A binder for this helix-turn-helix protein from an unclassified Candidatus Kentron has to handle mixed chemistry. The site sets a helix bearing arginines, glutamates and hydrophobic side chains beside a strand with exposed backbone, so opposite charges and nonpolar patches must be accommodated close together. All structures and binding outcomes here come from computation, and none has been measured.

Target sequence: MIPHVLRLTGCPPPKKPLQPARNTHPIVRRIFLEANEMGWTRRRLAYEMNVDTRTIRRWERGEGLMPRIDQVAGILERMGLSLGVEDA

Starting nanobody: QVQLQESGGGLVQAGGSLRLSCAASGSISSIDARGWYRQAPGKLRELVAAILSQGILIYADSVKGRFTISRDNAKNTVYLQMNSLKAEDTAVYYCNALSFEDDDDEDYWGQGTQVTVSS

A model of the two together, with the target as the first chain:
């Protein structure tokens, strides 16, 4: 049985579609994990963040430059999410 | 292994408040993020709020301004203060803890606590 990821993209799902490395910043890891919860593929995430899939793979591996803060805020907004800061 | 126990759910009238608690026990040193998800019947589970180890908060837009996530690190407990409750908030609420050790993507979940908001 092909899971809902194929239903959304027409591609067979990866075994673990997005698996960020542990050296990735916690907010980047959260973005990837929420994309998994939403059934997004790497391709869908790249589209929503307006980057190519190679950029997503580099972020997933903890390589290259961090996403810019506007990219982070933008993708969270597209996921229906907002940032905050814990009070002291 | 991490064990999570939710408490504080129940029946409440619209406009009311509830406070959920999630106590963690076990091998908690590897946990980077704590949060709350909810699932209504026939719907996908959705993130409600999360707190990252560095104090970064994430809220669903549907609860922003009404719900507040907080933590007490001495008690290994995360709270969700839910104010101005609406019928659409009716769901089973699950607390969640994420570990990002190595390549092991470990998600830990509580059993869930029912929140029912009557109109």
């Amino acid at each position: 049985m092909i899971p809902h990821v194929l239903r959304l993209t027409g591609c067979p799902p990866p075994k673990k579609p997005l698996q960020p490395a542990r050296n990735t910043h916690p907010i980047v890891r959260r973005i990837f994990l929420e994309a998994n919860e939403m059934g997004w593929t790497r391709r869908r995430l790249a589209y929503e963040m307006n980057v190519d899939t190679r950029t997503i793979r580099r972020w997933e591996r903890g390589e290259g430059l961090m996403p810019r803060i506007d990219q982070v805020a933008g993708i969270l907004e597209r996921m229906g999410l907002s940032l905050g800061v814990e009070d002291a | 292994q991490v064990q999570l126990q939710e408490s504080g759910g129940g029946l409440v009238q619209a406009g009311g408040s509830l406070r959920l608690s999630c106590a963690a026990s076990g091998s908690i040193s590897s946990i980077d993020a704590r949060g709350w998800y909810r699932q209504a019947p026939g719907k996908l589970r959705e993130l409600v709020a999360a707190i990252l180890s560095q104090g970064i908060l994430i809220y669903a837009d549907s609860v922003k301004g009404r719900f507040t996530i907080s933590r007490d690190n001495a008690k290994n407990t995360v709270y969700l203060q839910m104010n101005s409750l609406k019928a659409e908030d009716t769901a089973v609420y699950y607390c969640n803890a994420l570990s990002f050790e190595d390549d092991d993507d470990e998600d830990y979940w509580g059993q869930g606590t029912q929140v029912t908001v009557s109109s």

Numbering is sequential along each chain and follows no antibody scheme. In the starting model, binder Leu57, Tyr59 and Asp61 make backbone hydrogen bonds to target Gly84, Ser82 and Gly80. On the target's helix, Arg29 pairs with binder Asp32, while Arg30 and Glu34 hydrogen-bond to binder Tyr37. Each round mutates the parent sequence, meaning the best design so far.

Under G55L+D102L, interaction with the target is predicted to be strongly disfavoured. In the parent sequence, Gly55 of CDR2 makes a backbone hydrogen bond to target Glu86, and Asp102 of CDR3 only grazes target Arg22. The variant has no reliable pose. Glycine allows backbone angles that leucine resists, so strain at 55 is plausible, though the mutations are not separated.

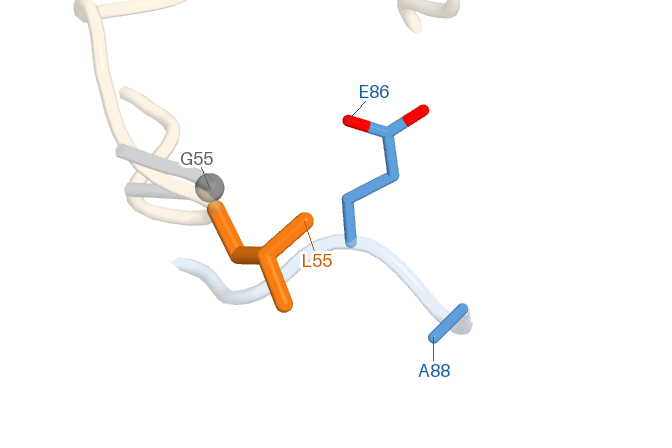
G55L near target Glu86 and Ala88, with the old side chain gray, the new one orange and target residues blue. The close-ups each come from a single predicted structure, whose polar contacts are dashed; the description keeps to bonds found in a majority of the models.

For G55L+F100L, predicted binding is worse than that of the parent sequence. Besides replacing the same glycine, this removes the CDR3 ring that rests on target Arg29 and Leu33. The model cannot place the variant with confidence, and the recurring G55L is the natural suspect.

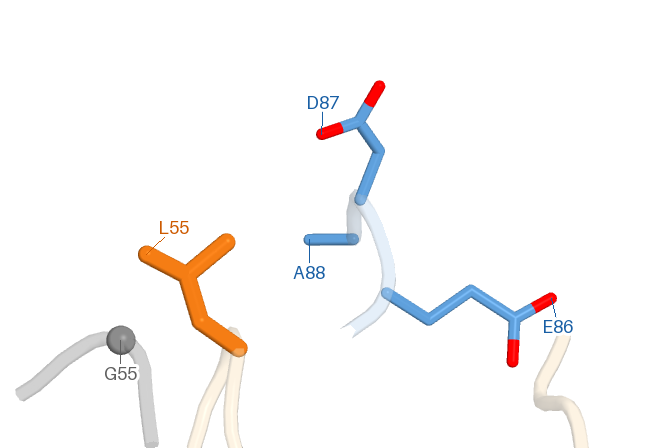
G55L with target Glu86, Asp87 and Ala88.

The binder carrying I58E+L98V falls far below the parent sequence in predicted binding. Ile58 of CDR2 sits against target Ile27, Arg30 and Leu81, whereas Leu98 of CDR3 merely brushes Arg30 and Leu33. No dependable pose emerges. A carboxylate at 58 probably loses water among nonpolar groups, at a cost the nearby arginine does not repay.

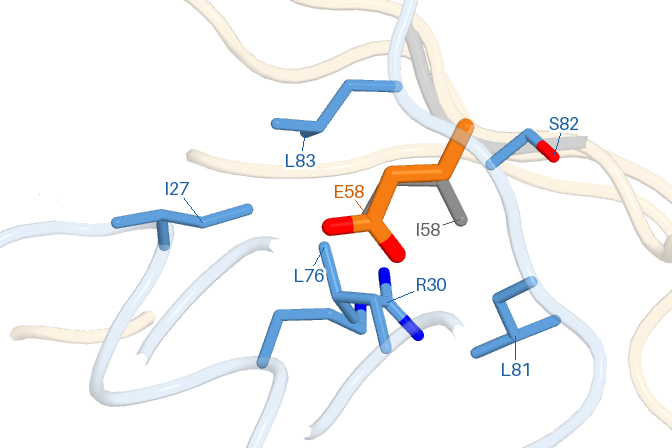
I58E overlaid on the parent's pose, among target Ile27, Arg30, Leu76, Leu81 and Leu83.

With L57R+D102Y, the modelled interaction is disfavoured. Binder Leu57 lies along target Gly84, Val85 and Glu86 while bonding to the Gly84 backbone, and Asp102 contributes little contact. Arginine might seem a good partner for Glu86, but the pose is too uncertain to show any pairing. The loss may reflect a poorer fit along the strand.

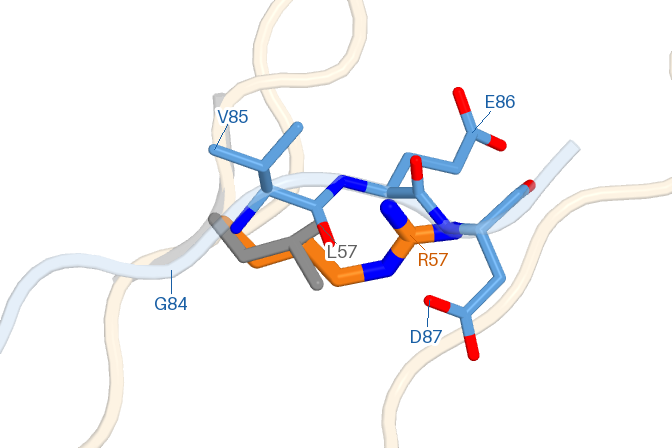
L57R overlaid on the parent's pose, beside target Gly84, Val85, Glu86 and Asp87.

Against the parent sequence, I58E+D104E is computed to bind far worse, with no trustworthy pose. Asp104 of CDR3 has no stable target contact, and glutamate keeps its charge. Suspicion therefore falls again on burying a charge where binder Ile58 meets target Ile27 and Leu81.

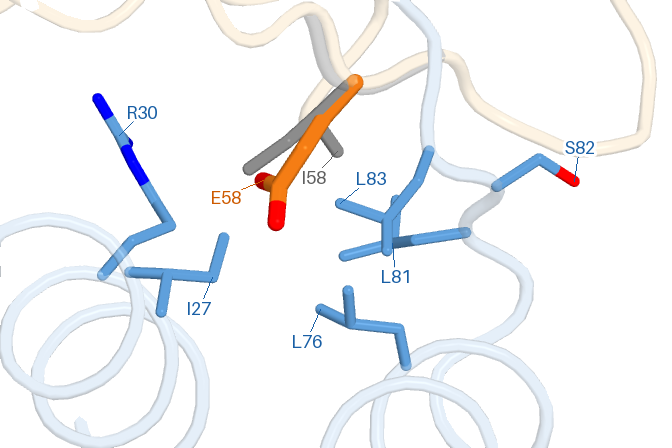
I58E on the parent's pose, with target Ile27, Arg30, Leu81 and Leu83.

Carrying I56L+D102V, the binder roughly matches the parent sequence in predicted binding. Ile56 of CDR2 only skims target His25, Ile27, Leu83 and Gly84, while leucine settles against Ile27 and Leu83. Val102 loses the faint touch on target Arg22, and binder Leu98 gains packing on Arg30. The extra packing brings no evident benefit, so the parent sequence stays.

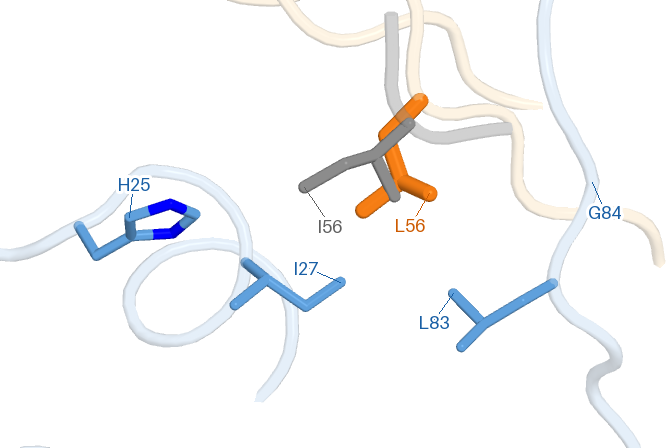
I56L among target His25, Ile27, Leu83 and Gly84.

Under D32T+Q54R, the interaction is expected to be disfavoured. Asp32 of CDR1 forms a salt bridge with target Arg29, and Gln54 of CDR2 hydrogen-bonds to His25 and rests on Pro26. The variant's placement is uncertain. Removing an acid and adding a base may both be unwelcome near the target's arginines, but their shares are unknown.

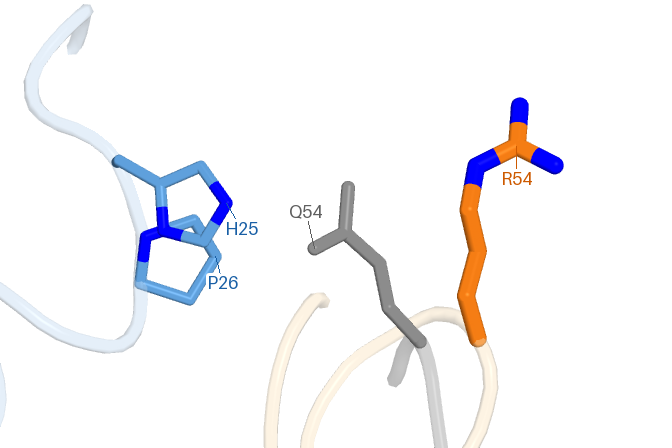
Q54R beside target His25 and Pro26.

For I51N+L57R, the prediction is far worse binding than the parent sequence. Binder Ile51 and Leu57 both lie against target Glu86, and the polar replacements leave no reliable pose. The drop exceeds that of the earlier L57R pair, perhaps because Ile51 also supports the shape of CDR2.

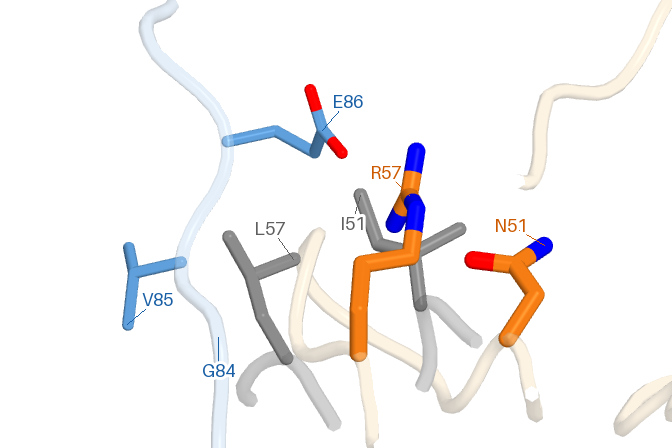
L57R and I51N with target Gly84, Val85 and Glu86.

The A50P+G55L binder badly underperforms the parent sequence in predicted binding and cannot be placed confidently. Binder Ala50 makes only glancing contact with target Arg30, but proline removes a backbone NH and could distort the start of CDR2. Losing Gly55, whose backbone bonds to target Glu86, may compound this.

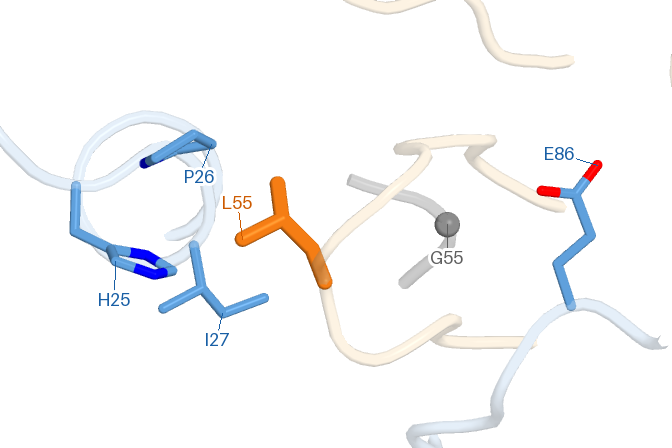
G55L overlaid on the parent's pose, with target His25, Pro26, Ile27 and Glu86.

With I56L+D102N, the modelled interaction is essentially unaffected. Binder Leu56 again packs against target Ile27 and Leu83, Asn102 has no lasting contact, and Leu98 now meets target Leu33. Since valine and asparagine give similar results, position 102 seems to matter little. Neither mutation is kept.

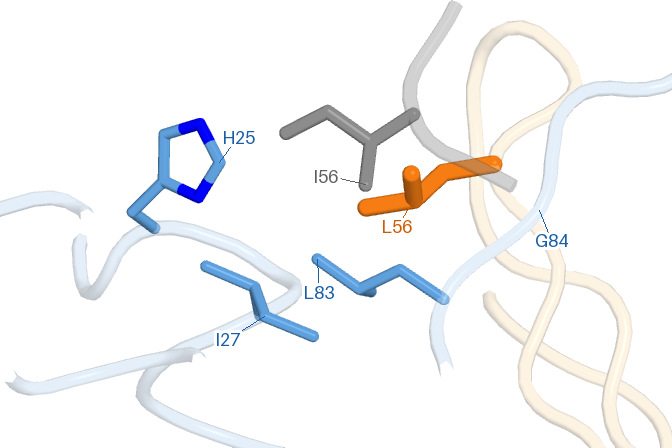
I56L with target His25, Ile27, Leu83 and Gly84.

Relative to the parent sequence, I58L+D107R is predicted to bind better. Asp107 of CDR3 sits near the like charge of target Glu37, whereas arginine forms salt bridges with both Glu34 and Glu37, despite approaching Arg30. Leu58 keeps contact with target Arg30 and exchanges Ile27 and Leu81 for Leu76 and Leu83. Binder Leu52 and Ile56 gain packing on Arg30 and Ile27 respectively, while Ile51 leaves Glu86. Turning repulsion into attraction is the likeliest explanation, though it is not isolated. Both mutations enter the parent sequence.

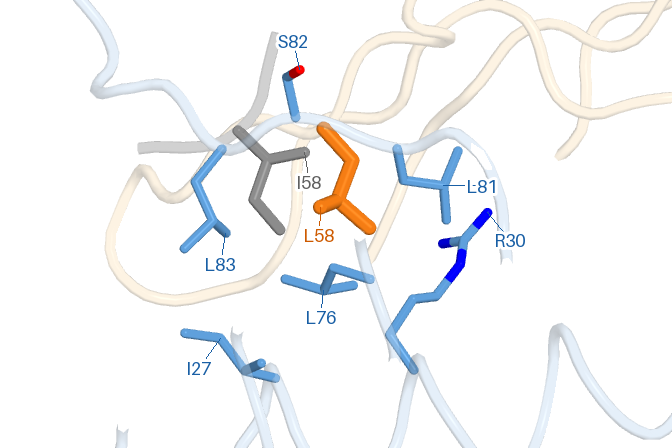
I58L among target Ile27, Arg30, Leu76, Leu81 and Leu83.

The binder with Q54E+F100L is about level with the parent sequence in predicted binding. In this background, neither glutamine nor glutamate at 54 holds a target contact. Binder Phe100 packs on target Arg22 and Arg29 and makes a backbone hydrogen bond to Arg22. Leucine retains only the Arg29 contact, while binder Arg107 gains Leu33. The ring appears dispensable here, but the pair is not adopted.

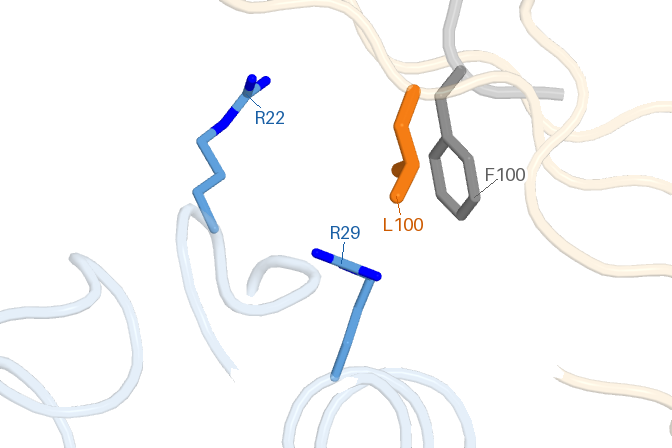
F100L beside target Arg22 and Arg29.

Under D32N+L58E, the interaction is predicted to be heavily disfavoured, and no reliable pose remains. Binder Asp32 has no persistent contact in the current parent sequence, while Leu58 nestles against target Arg30, Leu76 and Leu83. As with the earlier glutamates at 58, charge in a largely hydrophobic recess is the probable cause.

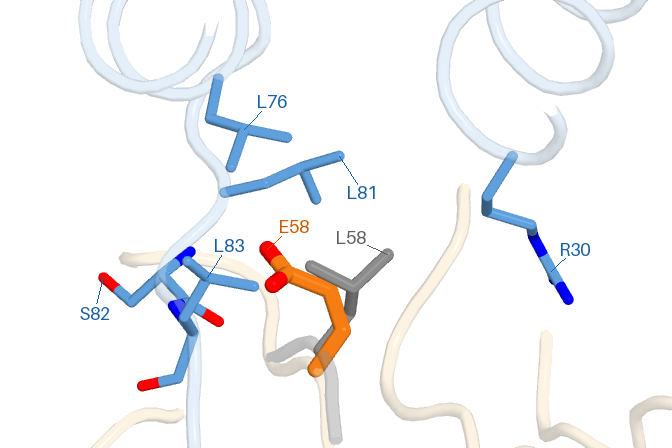
L58E overlaid on the parent's pose, among target Arg30, Leu76, Leu81 and Leu83.

For L57V+R107H, computed binding is worse than that of the parent sequence. Val57 preserves the leucine's contacts with the target strand. His107, shorter than arginine and mostly uncharged, rests on target Leu33 and loses both glutamate salt bridges. Binder Tyr37 and Ile56 also lose packing on Glu34 and Ile27, although Asp102 gains a hydrogen bond to the Arg22 backbone. The pattern suggests that the positive charge at 107 matters.

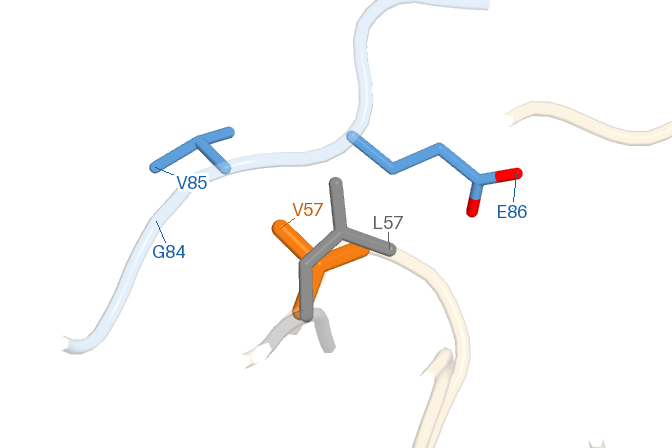
L57V along target Gly84, Val85 and Glu86.

Carrying D32N+D105H, the binder is expected to bind about as well as the parent sequence, which is retained. Asn32 lightly touches target Arg29. In CDR3, His105 packs on target Pro20, where the aspartate only brushed Pro20 and Leu33. The apparent tolerance of D32N further implicates L58E in the earlier large loss.

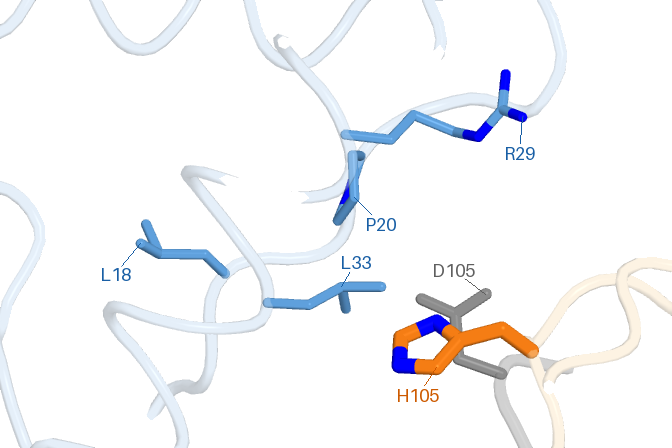
D105H with target Leu18, Pro20, Arg29 and Leu33.

With F100Y+D104I, the modelled interaction is favoured. Tyr100 keeps the packing on target Arg29 but gives up the phenylalanine's contacts with Arg22, and position 104 has no stable contact before or after. Binder Asp103 and Asp105 now pack on target Arg22 and Pro20, while Leu58 loses Leu76. These contacts do not clearly explain the gain, though the acidic CDR3 may settle differently with one charge fewer. Both mutations are carried forward.

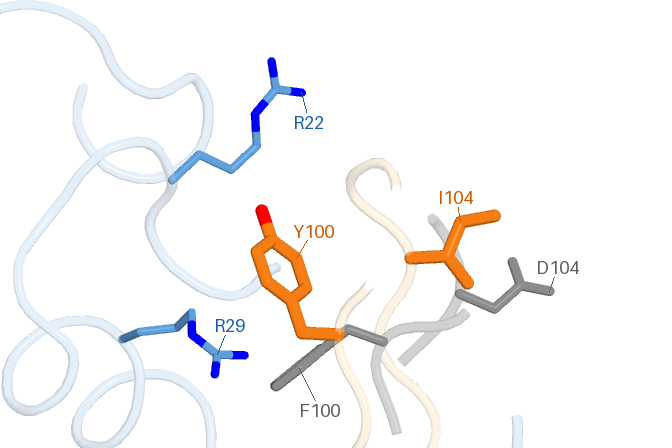
F100Y and D104I, with target Arg22 and Arg29.

Compared with the parent sequence, A50E+L98E is predicted to bind far worse. Binder Ala50 only grazes target Arg30 and Leu98 packs on Leu33, whereas both glutamates form salt bridges with Arg30. Binder Leu58 regains Leu76, and Tyr100 adds a backbone hydrogen bond to Arg22. However, binder Tyr37 and Leu47 lose their hold on target Glu34. Two acids crowded into the interface near that glutamate may cost more in desolvation and repulsion than their salt bridges return.

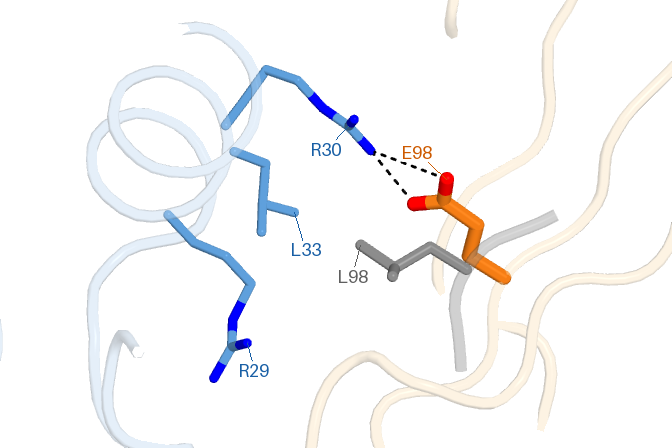
L98E beside target Arg29, Arg30 and Leu33.

The binder carrying L52D+D105A outperforms the parent sequence in predicted binding. Leu52 of CDR2 covers target Pro26, Ile27 and Arg30, while aspartate concentrates on Arg30 and forms a salt bridge. Ala105 exchanges packing on target Pro20 and a salt bridge with Arg29 for packing on Leu33. Binder Asp32 now packs on Arg29 and pairs with Arg30, and Tyr37 gains packing on Glu37. In return, Tyr37 and Leu58 lose their Arg30 contacts, and Asp103 leaves Arg22. Acids may reach Arg30 more cheaply from CDR1 and CDR2 at these positions, although either mutation could drive the gain. Both are kept.

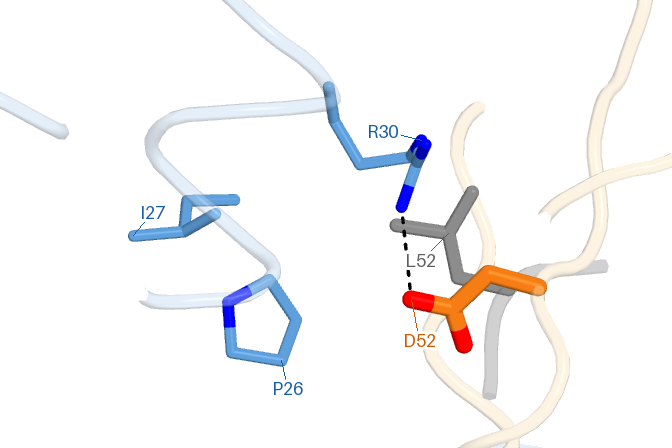
L52D with target Pro26, Ile27 and Arg30.

The best design overall carries L52D+I58L+F100Y+D104I+D105A+D107R. It is predicted to bind far better than the starting nanobody, and its interface is modelled with confidence.

Final sequence: QVQLQESGGGLVQAGGSLRLSCAASGSISSIDARGWYRQAPGKLRELVAAIDSQGILLYADSVKGRFTISRDNAKNTVYLQMNSLKAEDTAVYYCNALSYEDDIAERYWGQGTQVTVSS

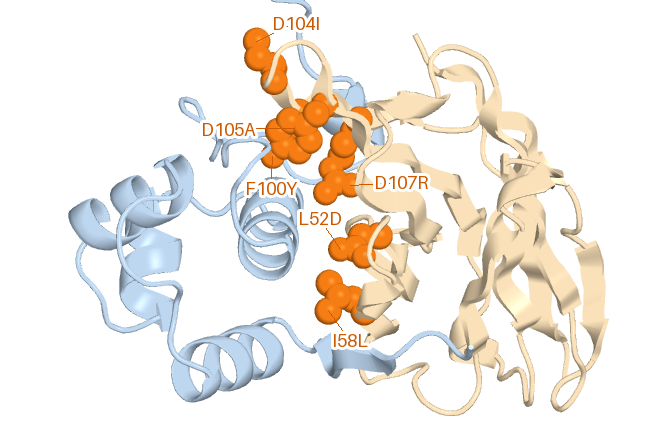
The final complex, with the target pale blue, the binder pale orange and side chains that differ from the start as orange spheres.

The predictions favour a binder that follows the target's strand while answering each charged patch on its helix separately. Binder Leu57, Tyr59 and Asp61 keep their backbone bonds to target Gly84, Ser82 and Gly80, and binder Arg71 pairs with Glu86. Position 58 suits leucine or isoleucine, with the final leucine resting on target Leu83. On the helix, the model favours aspartates at binder positions 32 and 52 for target Arg29 and Arg30, and arginine at 107 for Glu37. Binder Tyr37 and Leu47 hold target Glu34, nonpolar Leu98 and Ala105 cover Leu33, and Tyr100 lies against Ala21, Arg22 and Arg29.

The predictions argue against glutamate at binder position 58, leucine in place of Gly55, arginine at 57, and paired acids at 50 and 98, even when those acids form salt bridges. Because the mutations all come in pairs, these preferences remain inferences, firmest where a substitution gives a similar result with different partners.